An arginine closes the chain of this target, a hexosyltransferase from Xenorhabdus, and lies in a strand beside a pair of phenylalanines. That patch was the site for a minibinder of 83 residues, altered one substitution at a time. Every structure and every effect on binding described here came from computation, not from experiment.

The target sequence: MRNYGLRIREPKTGRIKIDTSSRIGRILGMVTLPSVGEGERRSGSIPLDEPSKYGEVFIFVDSDVVIYGRVIFNVWYNNDAIHYDISCGNQAALRGTNVFYGVR

The starting binder: SVLVRINFFLKDPNGKLLKKLEMQGPVKNERELFEFIELGIEIFLDYVEDNGIDVDKLDLTAKKTKKPDGTIVVNITARIKPN

Predicted starting complex, target first:
């Protein structure tokens, strides 16, 4: 795997604006949220294995579906758990959403 | 600290939305905000590269806003450039 670090490219010159190739964060794991069917709303919490012991926690949410319309999509981290409140409209459904969590 | 939410919008050359990704975490100051945005971009670019997209063909733009509750929202649009 090639590690460029963090780069922001200037469109006109191609110059690397910022290079943060140091290790400033890492992914610890992933959880998959429950599926949410048409017209459903689901909320809850998934406990994590104390990521706060290893640093300041962040999450990264990977979804295969773009959500439109009257869909509620709230996913957040608090107190060593992933919390969610997700609903789908009458013509949408979500298969399990992947939530990555890490520290920095 | 202040909560930051970063939304990544991957678009094709015609502006069609292909994928949305989200990242969130707290920051203590402007320096940490910049570092968190850069970390998010690194994670996002690794993700799209792993999905077969040439990151050198992406045109990135960003817009920062602040919600009434103090949350900072950063919307990053990555558009695949035409050939």
């Amino acid at each position: 795997m090639r590690n460029y670090g963090l780069r922001i490219r200037e469109p006109k010159t191609g110059r690397i604006k910022i290079d943060t190739s140091s290790r400033i964060g890492r992914i610890l794991g992933m959880v998959t949220l429950p599926s949410v069917g048409e017209g459903e709303r689901r909320s809850g919490s998934i406990p994590l294995d104390e990521p706060s012991k290893y640093g300041e926690v962040f999450i990264f949410v990977d979804s295969d579906v773009v959500i439109y319309g009257r869909v509620i999509f709230n996913v957040w981290y608090n107190n060593d758990a992933i919390h969610y409140d997700i609903s789908c409209g009458n013509q949408a459904a979500l298969r399990g959403t992947n939530v990555f969590y890490g520290v920095r | 600290s202040v909560l930051v939410r970063i939304n990544f919008f991957l678009k094709d050359p015609n502006g069609k939305l292909l994928k949305k990704l989200e990242m969130q975490g707290p920051v203590k100051n402007e320096r940490e905000l910049f570092e968190f945005i850069e970390l998010g971009i690194e994670i996002f670019l690794d993700y799209v590269e792993d999905n077969g997209i040439d990151v050198d063909k992406l045109d990135l733009t960003a817009k920062k806003t602040k919600k009434p509750d103090g949350t900072i929202v950063v919307n990053i649009t990555a558009r695949i450039k035409p050939n």

In the starting model, the binder's second strand paired with a target strand, with backbone hydrogen bonds from binder E22 and Q24 to target V61 and I59. Binder L21, M23, F36, L39 and I43 gathered around the target's phenylalanines, F58 and F60. Salt bridges tied binder E32 to the terminal arginine, R104, and binder K19 to target D62 and D64.

The first trial was L18→M, in the binder's second strand, where the leucine made no lasting contact with the target. The substitution was predicted to impair binding. The methionine only grazed target D64, which does little to explain the loss.

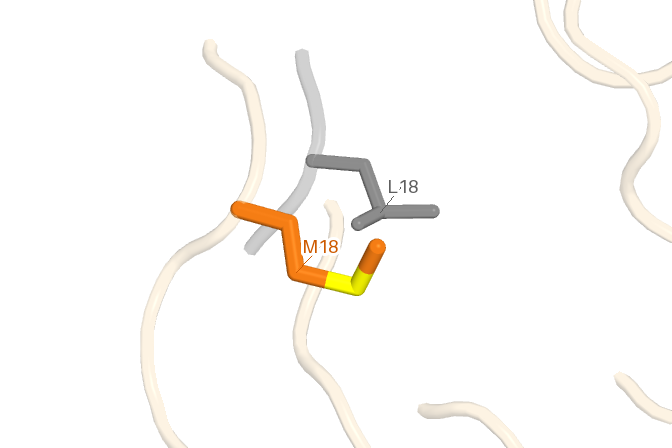
L18→M, with no target residue near enough to draw; in the close-ups, old side chains are gray, new ones orange and target residues blue. Each close-up shows one of several predicted models, with close polar atoms joined by dashes; the text counts only contacts that most of the models share.

Trial 2 made F36→D in the binder's first helix, replacing a ring that rested against target F58 and R104. This was computed to be highly unfavorable, and the complex could no longer be modelled with confidence. Aspartate might seem a natural partner for arginine, but it probably cannot replace the broad nonpolar surface that the ring offered both residues.

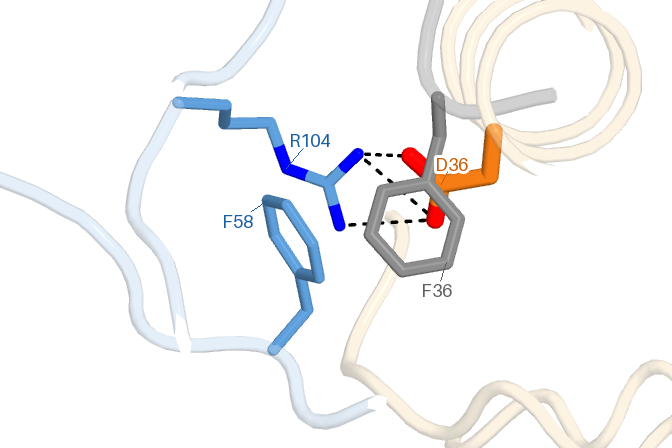
F36→D with target F58 and R104.

Next, K19→E reversed the charge of the binder lysine that paired with target D62 and D64. The variant was predicted to bind far more weakly. The glutamate sat close to D62, so an attraction had likely become a repulsion.

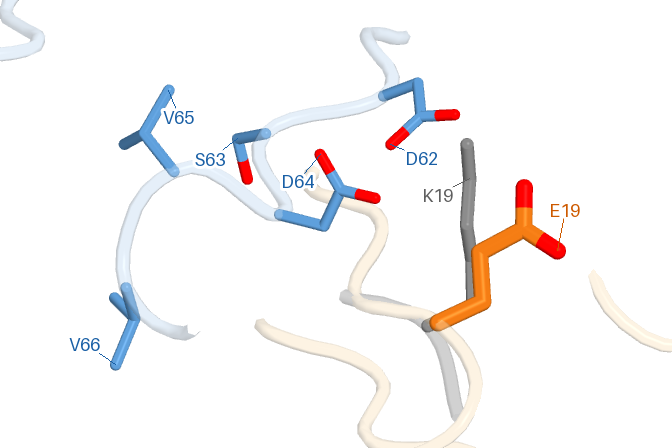
K19→E beside the target stretch from D62 to V66.

In trial 4, L39→V shortened a leucine of the binder's helix that nestled against target G25, F58 and R104. This was expected to reduce affinity sharply. No reliable placement of the binder emerged. Valine is also hydrophobic, but it branches close to the backbone and may not reach into the space beside the glycine.

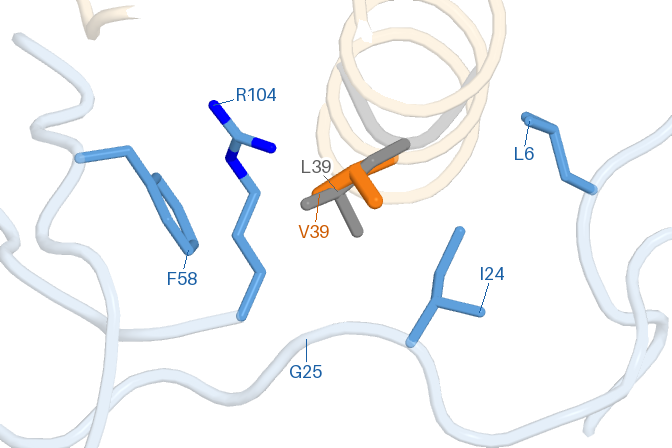
L39→V, overlaid on the earlier design's pose, with target residues including G25, F58 and R104.

Trial 5 returned to the binder ring lying against target F58 and R104, this time with F36→Y. The substitution was predicted to be very harmful. The tyrosine touched the same residues, but the binder settled in a different position. Perhaps the site had no room or hydrogen-bond partner for the added hydroxyl.

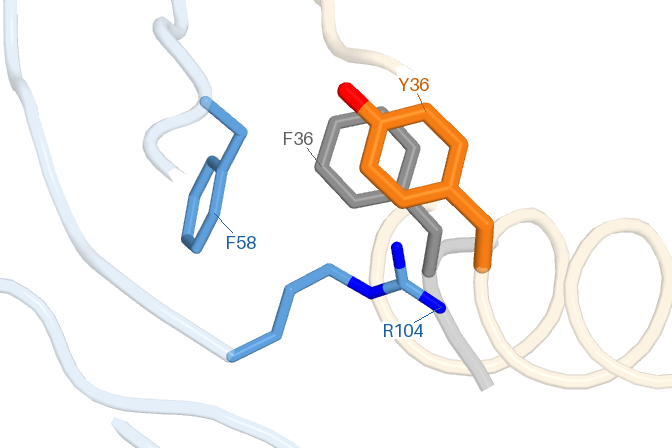
F36→Y alongside target F58 and R104.

E22→Q removed the charge from a binder strand residue whose backbone was hydrogen-bonded to target V61. It was predicted to be harmless, though no improvement, and was not kept. The binder moved, yet the bond survived, as suits a contact made by the main chain.

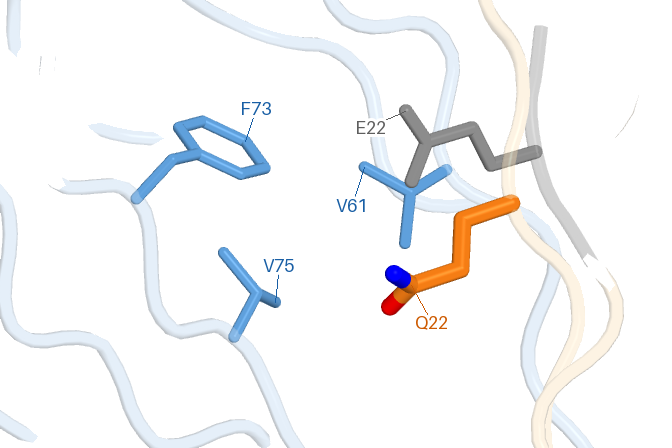
E22→Q near target V61, F73 and V75.

Trial 7, F8→Y, altered a ring in the binder's first strand that only brushed target F60. Binding was predicted to be severely impaired. The tyrosine made no persistent target contact, and the effects spread: binder K19 lost its salt bridge to target D62, binder L21 also left D62, and binder I43 left target F58. The phenylalanine may therefore help hold other interface side chains in place, a role the hydroxyl could disrupt.

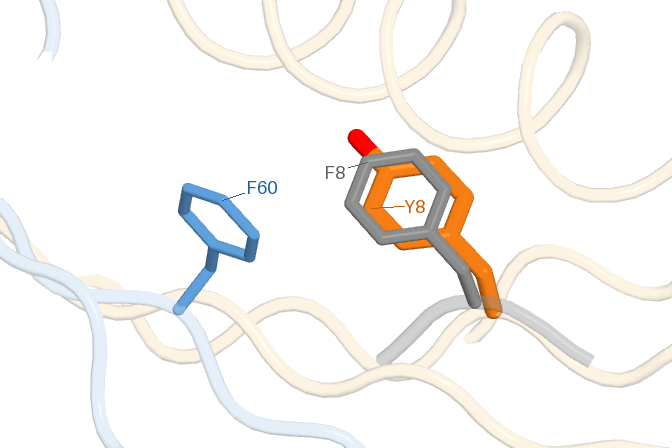
F8→Y next to target F60.

With K19→Y, the binder lysine bridging to target D62 and D64 became a neutral aromatic residue. This was computed to be unfavorable, though less so than glutamate had been. The tyrosine lay against both aspartates without salt bridges, the binder shifted, and its L39 lost touch with target G25. Together, the variants suggest that this acidic patch prefers a positive partner and tolerates a negative one least.

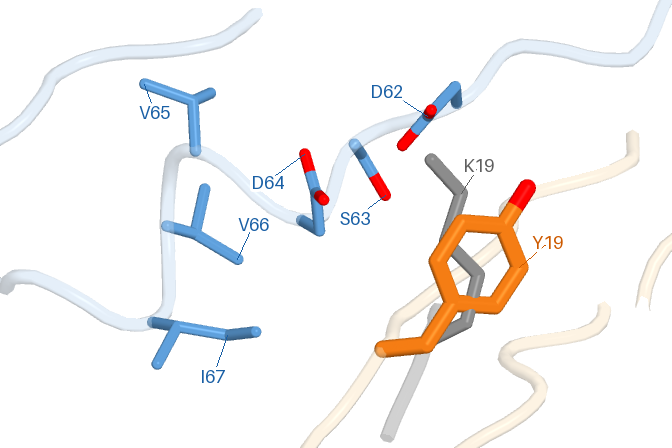
K19→Y with target residues D62 through I67.

Trial 9 put a small, neutral amide in place of the binder ring that covered target F58 and R104: F36→N. The design was predicted to bind much more weakly, and its position on the target was uncertain. Aspartate's charge was thus unlikely to be the whole problem earlier. All the replacements added polarity, which points to a need for a large, fully nonpolar side chain.

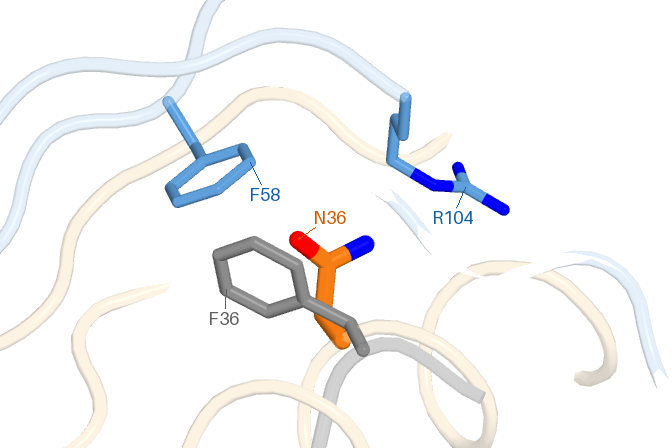
F36→N facing target F58 and R104.

L39→N then brought the same amide to the binder leucine touching target G25, F58 and R104. A large drop in affinity was expected. As with valine, the modelling gave no trustworthy complex. Asparagine roughly copies leucine's branching but is polar, while valine is nonpolar but short, so this spot seems to need both reach and hydrophobicity.

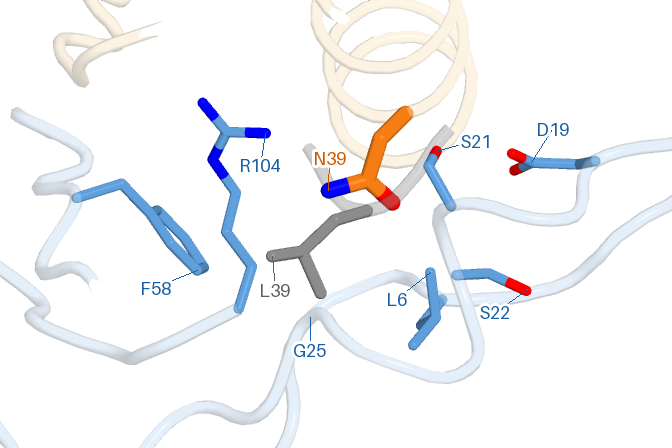
L39→N among target residues including L6, G25, F58 and R104.

Trial 11, E42→D, trimmed a glutamate on the binder's helix that lightly touched target L6. Predicted binding was essentially unchanged, and the glutamate stayed. The binder repositioned and the aspartate skimmed target R2, apparently trading one marginal contact for another.

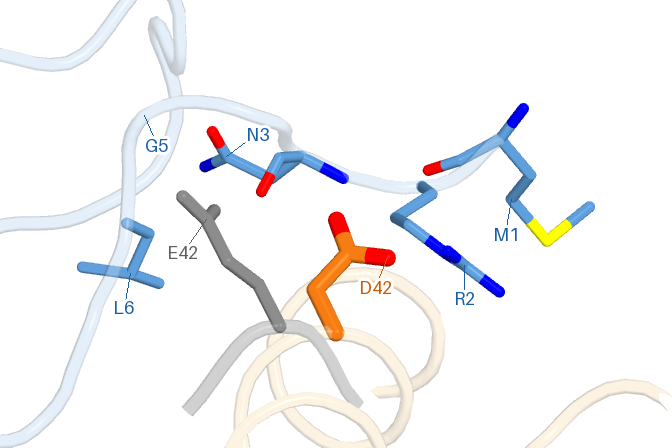
E42→D near the start of the target chain, including R2 and L6.

E22→M tested a nonpolar side chain where the binder's backbone bonded to target V61. It was computed to be neutral and was not carried forward. The methionine kept that bond and added side-chain contact with V61, while binder E42 came against target Y4. However, binder Q24 lost its hydrogen bond to the backbone of target V75, so gains and losses may have cancelled.

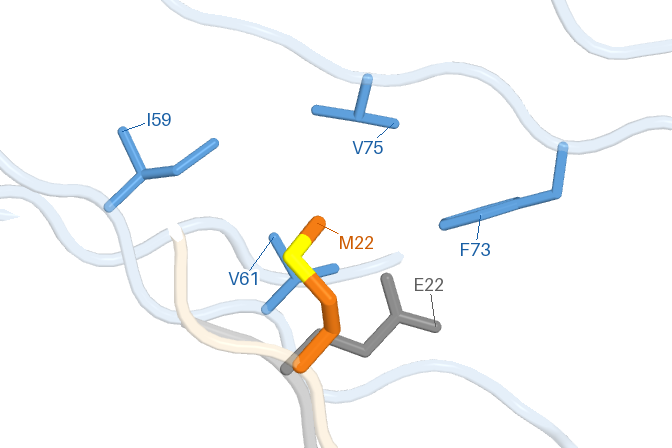
E22→M with target I59, V61, F73 and V75.

One residue along, M23→W enlarged the binder methionine that lay across target F58 and F60. This was predicted to impair binding greatly, and the binder could not be placed with any certainty. A flexible methionine can mould itself around aromatic rings, whereas a rigid tryptophan was probably too bulky so close to the paired strands.

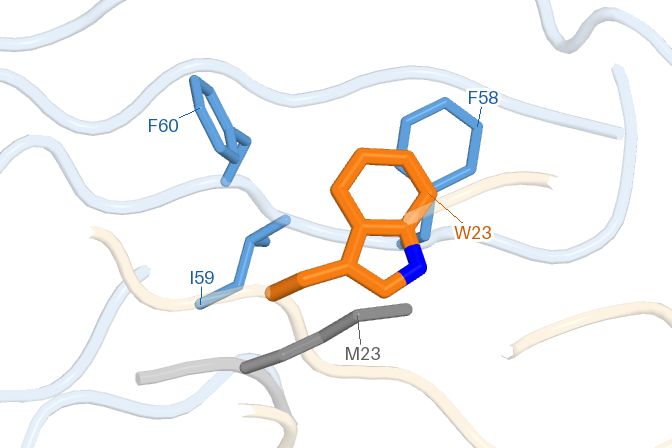
M23→W with target F58, I59 and F60.

Trial 14 was L17→V, in a binder loop where the leucine had no consistent target partner. The substitution was expected to leave affinity about where it was, and the leucine was retained. Both the valine and binder K20 now touched target I67, but these peripheral contacts seemed to add little.

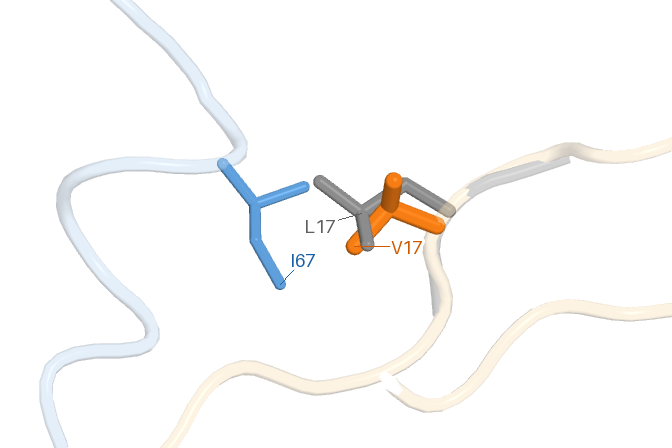
L17→V near target I67, with the old binder superimposed on the new pose.

E22→K placed a positive charge on the binder residue whose main chain paired with target V61. The variant was predicted to bind far more weakly, with no dependable model of the complex. Since glutamine and methionine were tolerated, losing the acid was unlikely to be the cause. The positive charge itself may be unwelcome, although the contacts do not show why.

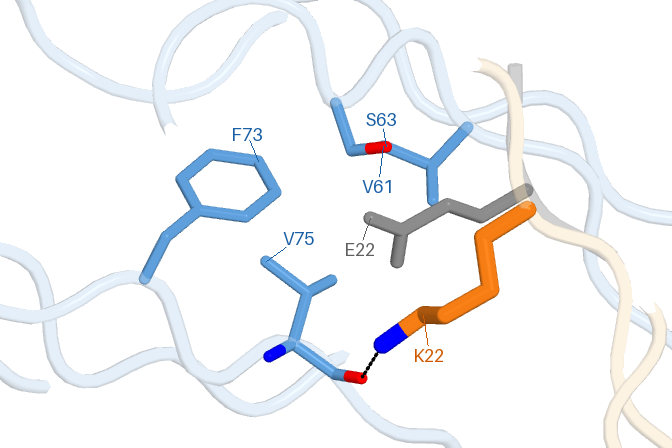
E22→K near target V61, S63, F73 and V75.

In trial 16, E42→V swapped the binder glutamate at the fringe of target L6 for a small hydrophobic residue. It was predicted to be neither helpful nor harmful, so the starting sequence remained the best design so far. The valine formed no stable target contact. Like the aspartate result, this suggests that the position contributes little.

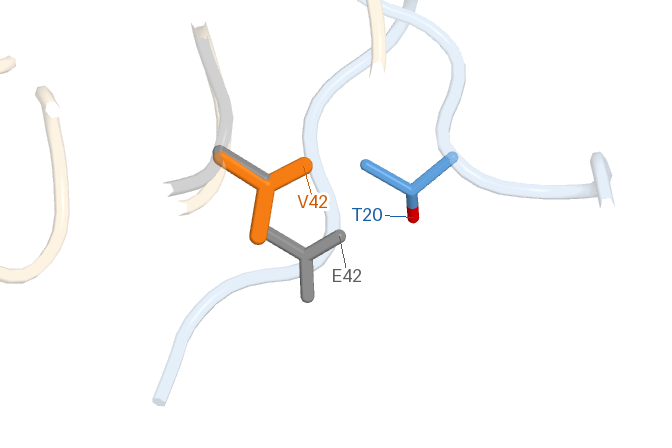
E42→V and target T20, with the old binder overlaid on the new pose.

Trial 17, F34→D, replaced a ring on the binder's first helix that had no regular contact with the target. This was expected to enhance affinity, and the variant became the best design so far. The aspartate made no lasting contact either, so direct interactions do not account for the gain. The binder did shift, and removing an aromatic group that the interface was not using may have favored a better seating.

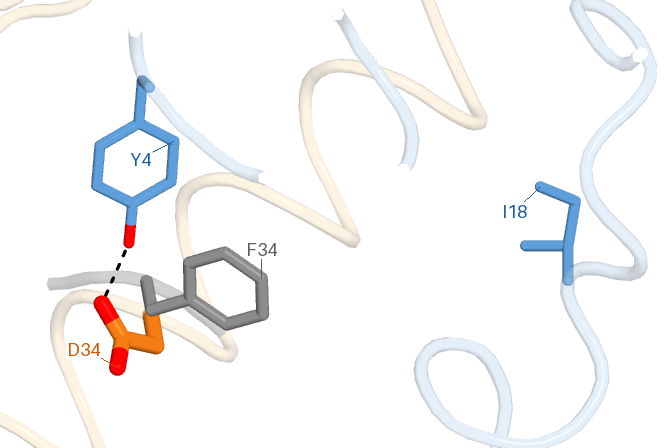
F34→D with target Y4 and I18.

On that background, L21→N changed a binder strand leucine that leaned on target F60 and D62. The substitution was predicted to improve binding and was kept alongside D34. The asparagine still touched F60, and now hydrogen-bonded to D62 and to the backbone of target V61. As the binder moved, its Y47 gained a hydrogen bond to D62, while its K19 lost the salt bridge and contact with target D64. An amide likely suits this boundary between an aromatic ring and an acid, where leucine could offer the polar groups nothing.

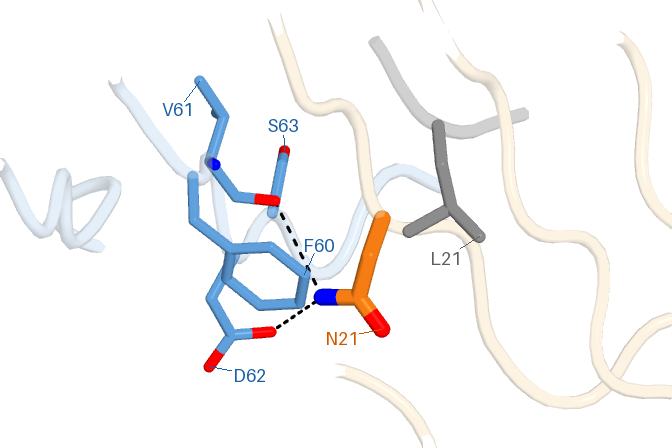
L21→N beside target F60, V61, D62 and S63.

Trial 19 added K64→E in the binder's third strand, where the lysine had no sustained contact with the target. Compared with the best design so far, it was computed to make no real difference and was dropped. The glutamate formed a salt bridge with target R9, the binder shifted, and its I41 met target Y4. A salt bridge at the rim may gain little because water already solvates both charges well.

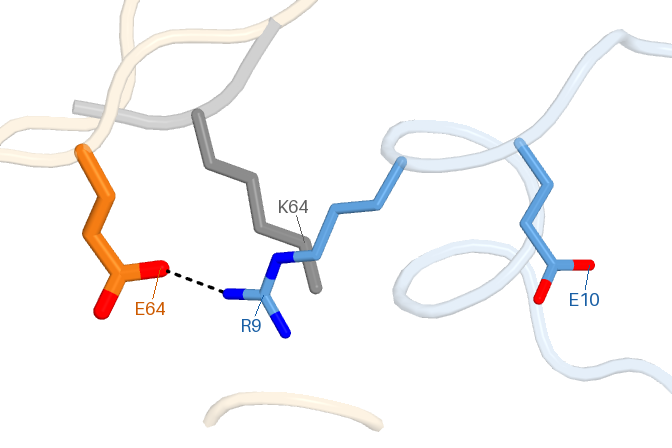
K64→E with target R9 and E10.

The best design overall carried F34→D and L21→N. It was predicted to bind much more tightly than the starting design, and its interface was modelled with confidence.

The final binder: SVLVRINFFLKDPNGKLLKKNEMQGPVKNERELDEFIELGIEIFLDYVEDNGIDVDKLDLTAKKTKKPDGTIVVNITARIKPN

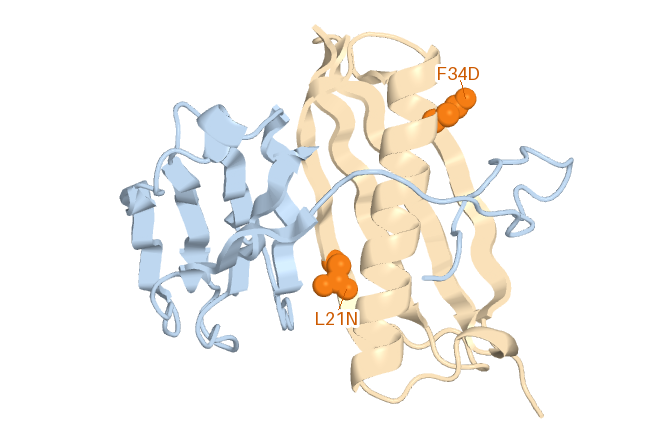
The whole final complex, with the target in pale blue, the binder in pale orange and the side chains that differ from the start as orange spheres.

For this target, the predictions favor a binder that pairs a strand with I59 and V61, through the backbone of binder positions 22 and 24, and covers F58 and F60 with closely fitted nonpolar side chains. That meant phenylalanine at binder positions 8 and 36, methionine at 23 and leucine at 39. The replacements tried there, whether smaller, bulkier or more polar, all carried large predicted costs, even for a single added hydroxyl. Binder I43 against the target's phenylalanines and binder E32 paired with target R104 also appeared in the final interface, but neither was varied.

Around target D62, the predictions favor polar partners: a lysine at binder position 19, an asparagine at 21 and a supporting hydrogen bond from binder Y47. They argue against an acid or tyrosine at 19, a lysine at 22 and a methionine at 18. Binder position 34 fared better as aspartate than as phenylalanine, for reasons the contacts leave open. Positions 17, 42 and 64 tolerated the substitutions tried, but new contacts at the rim brought no predicted gain.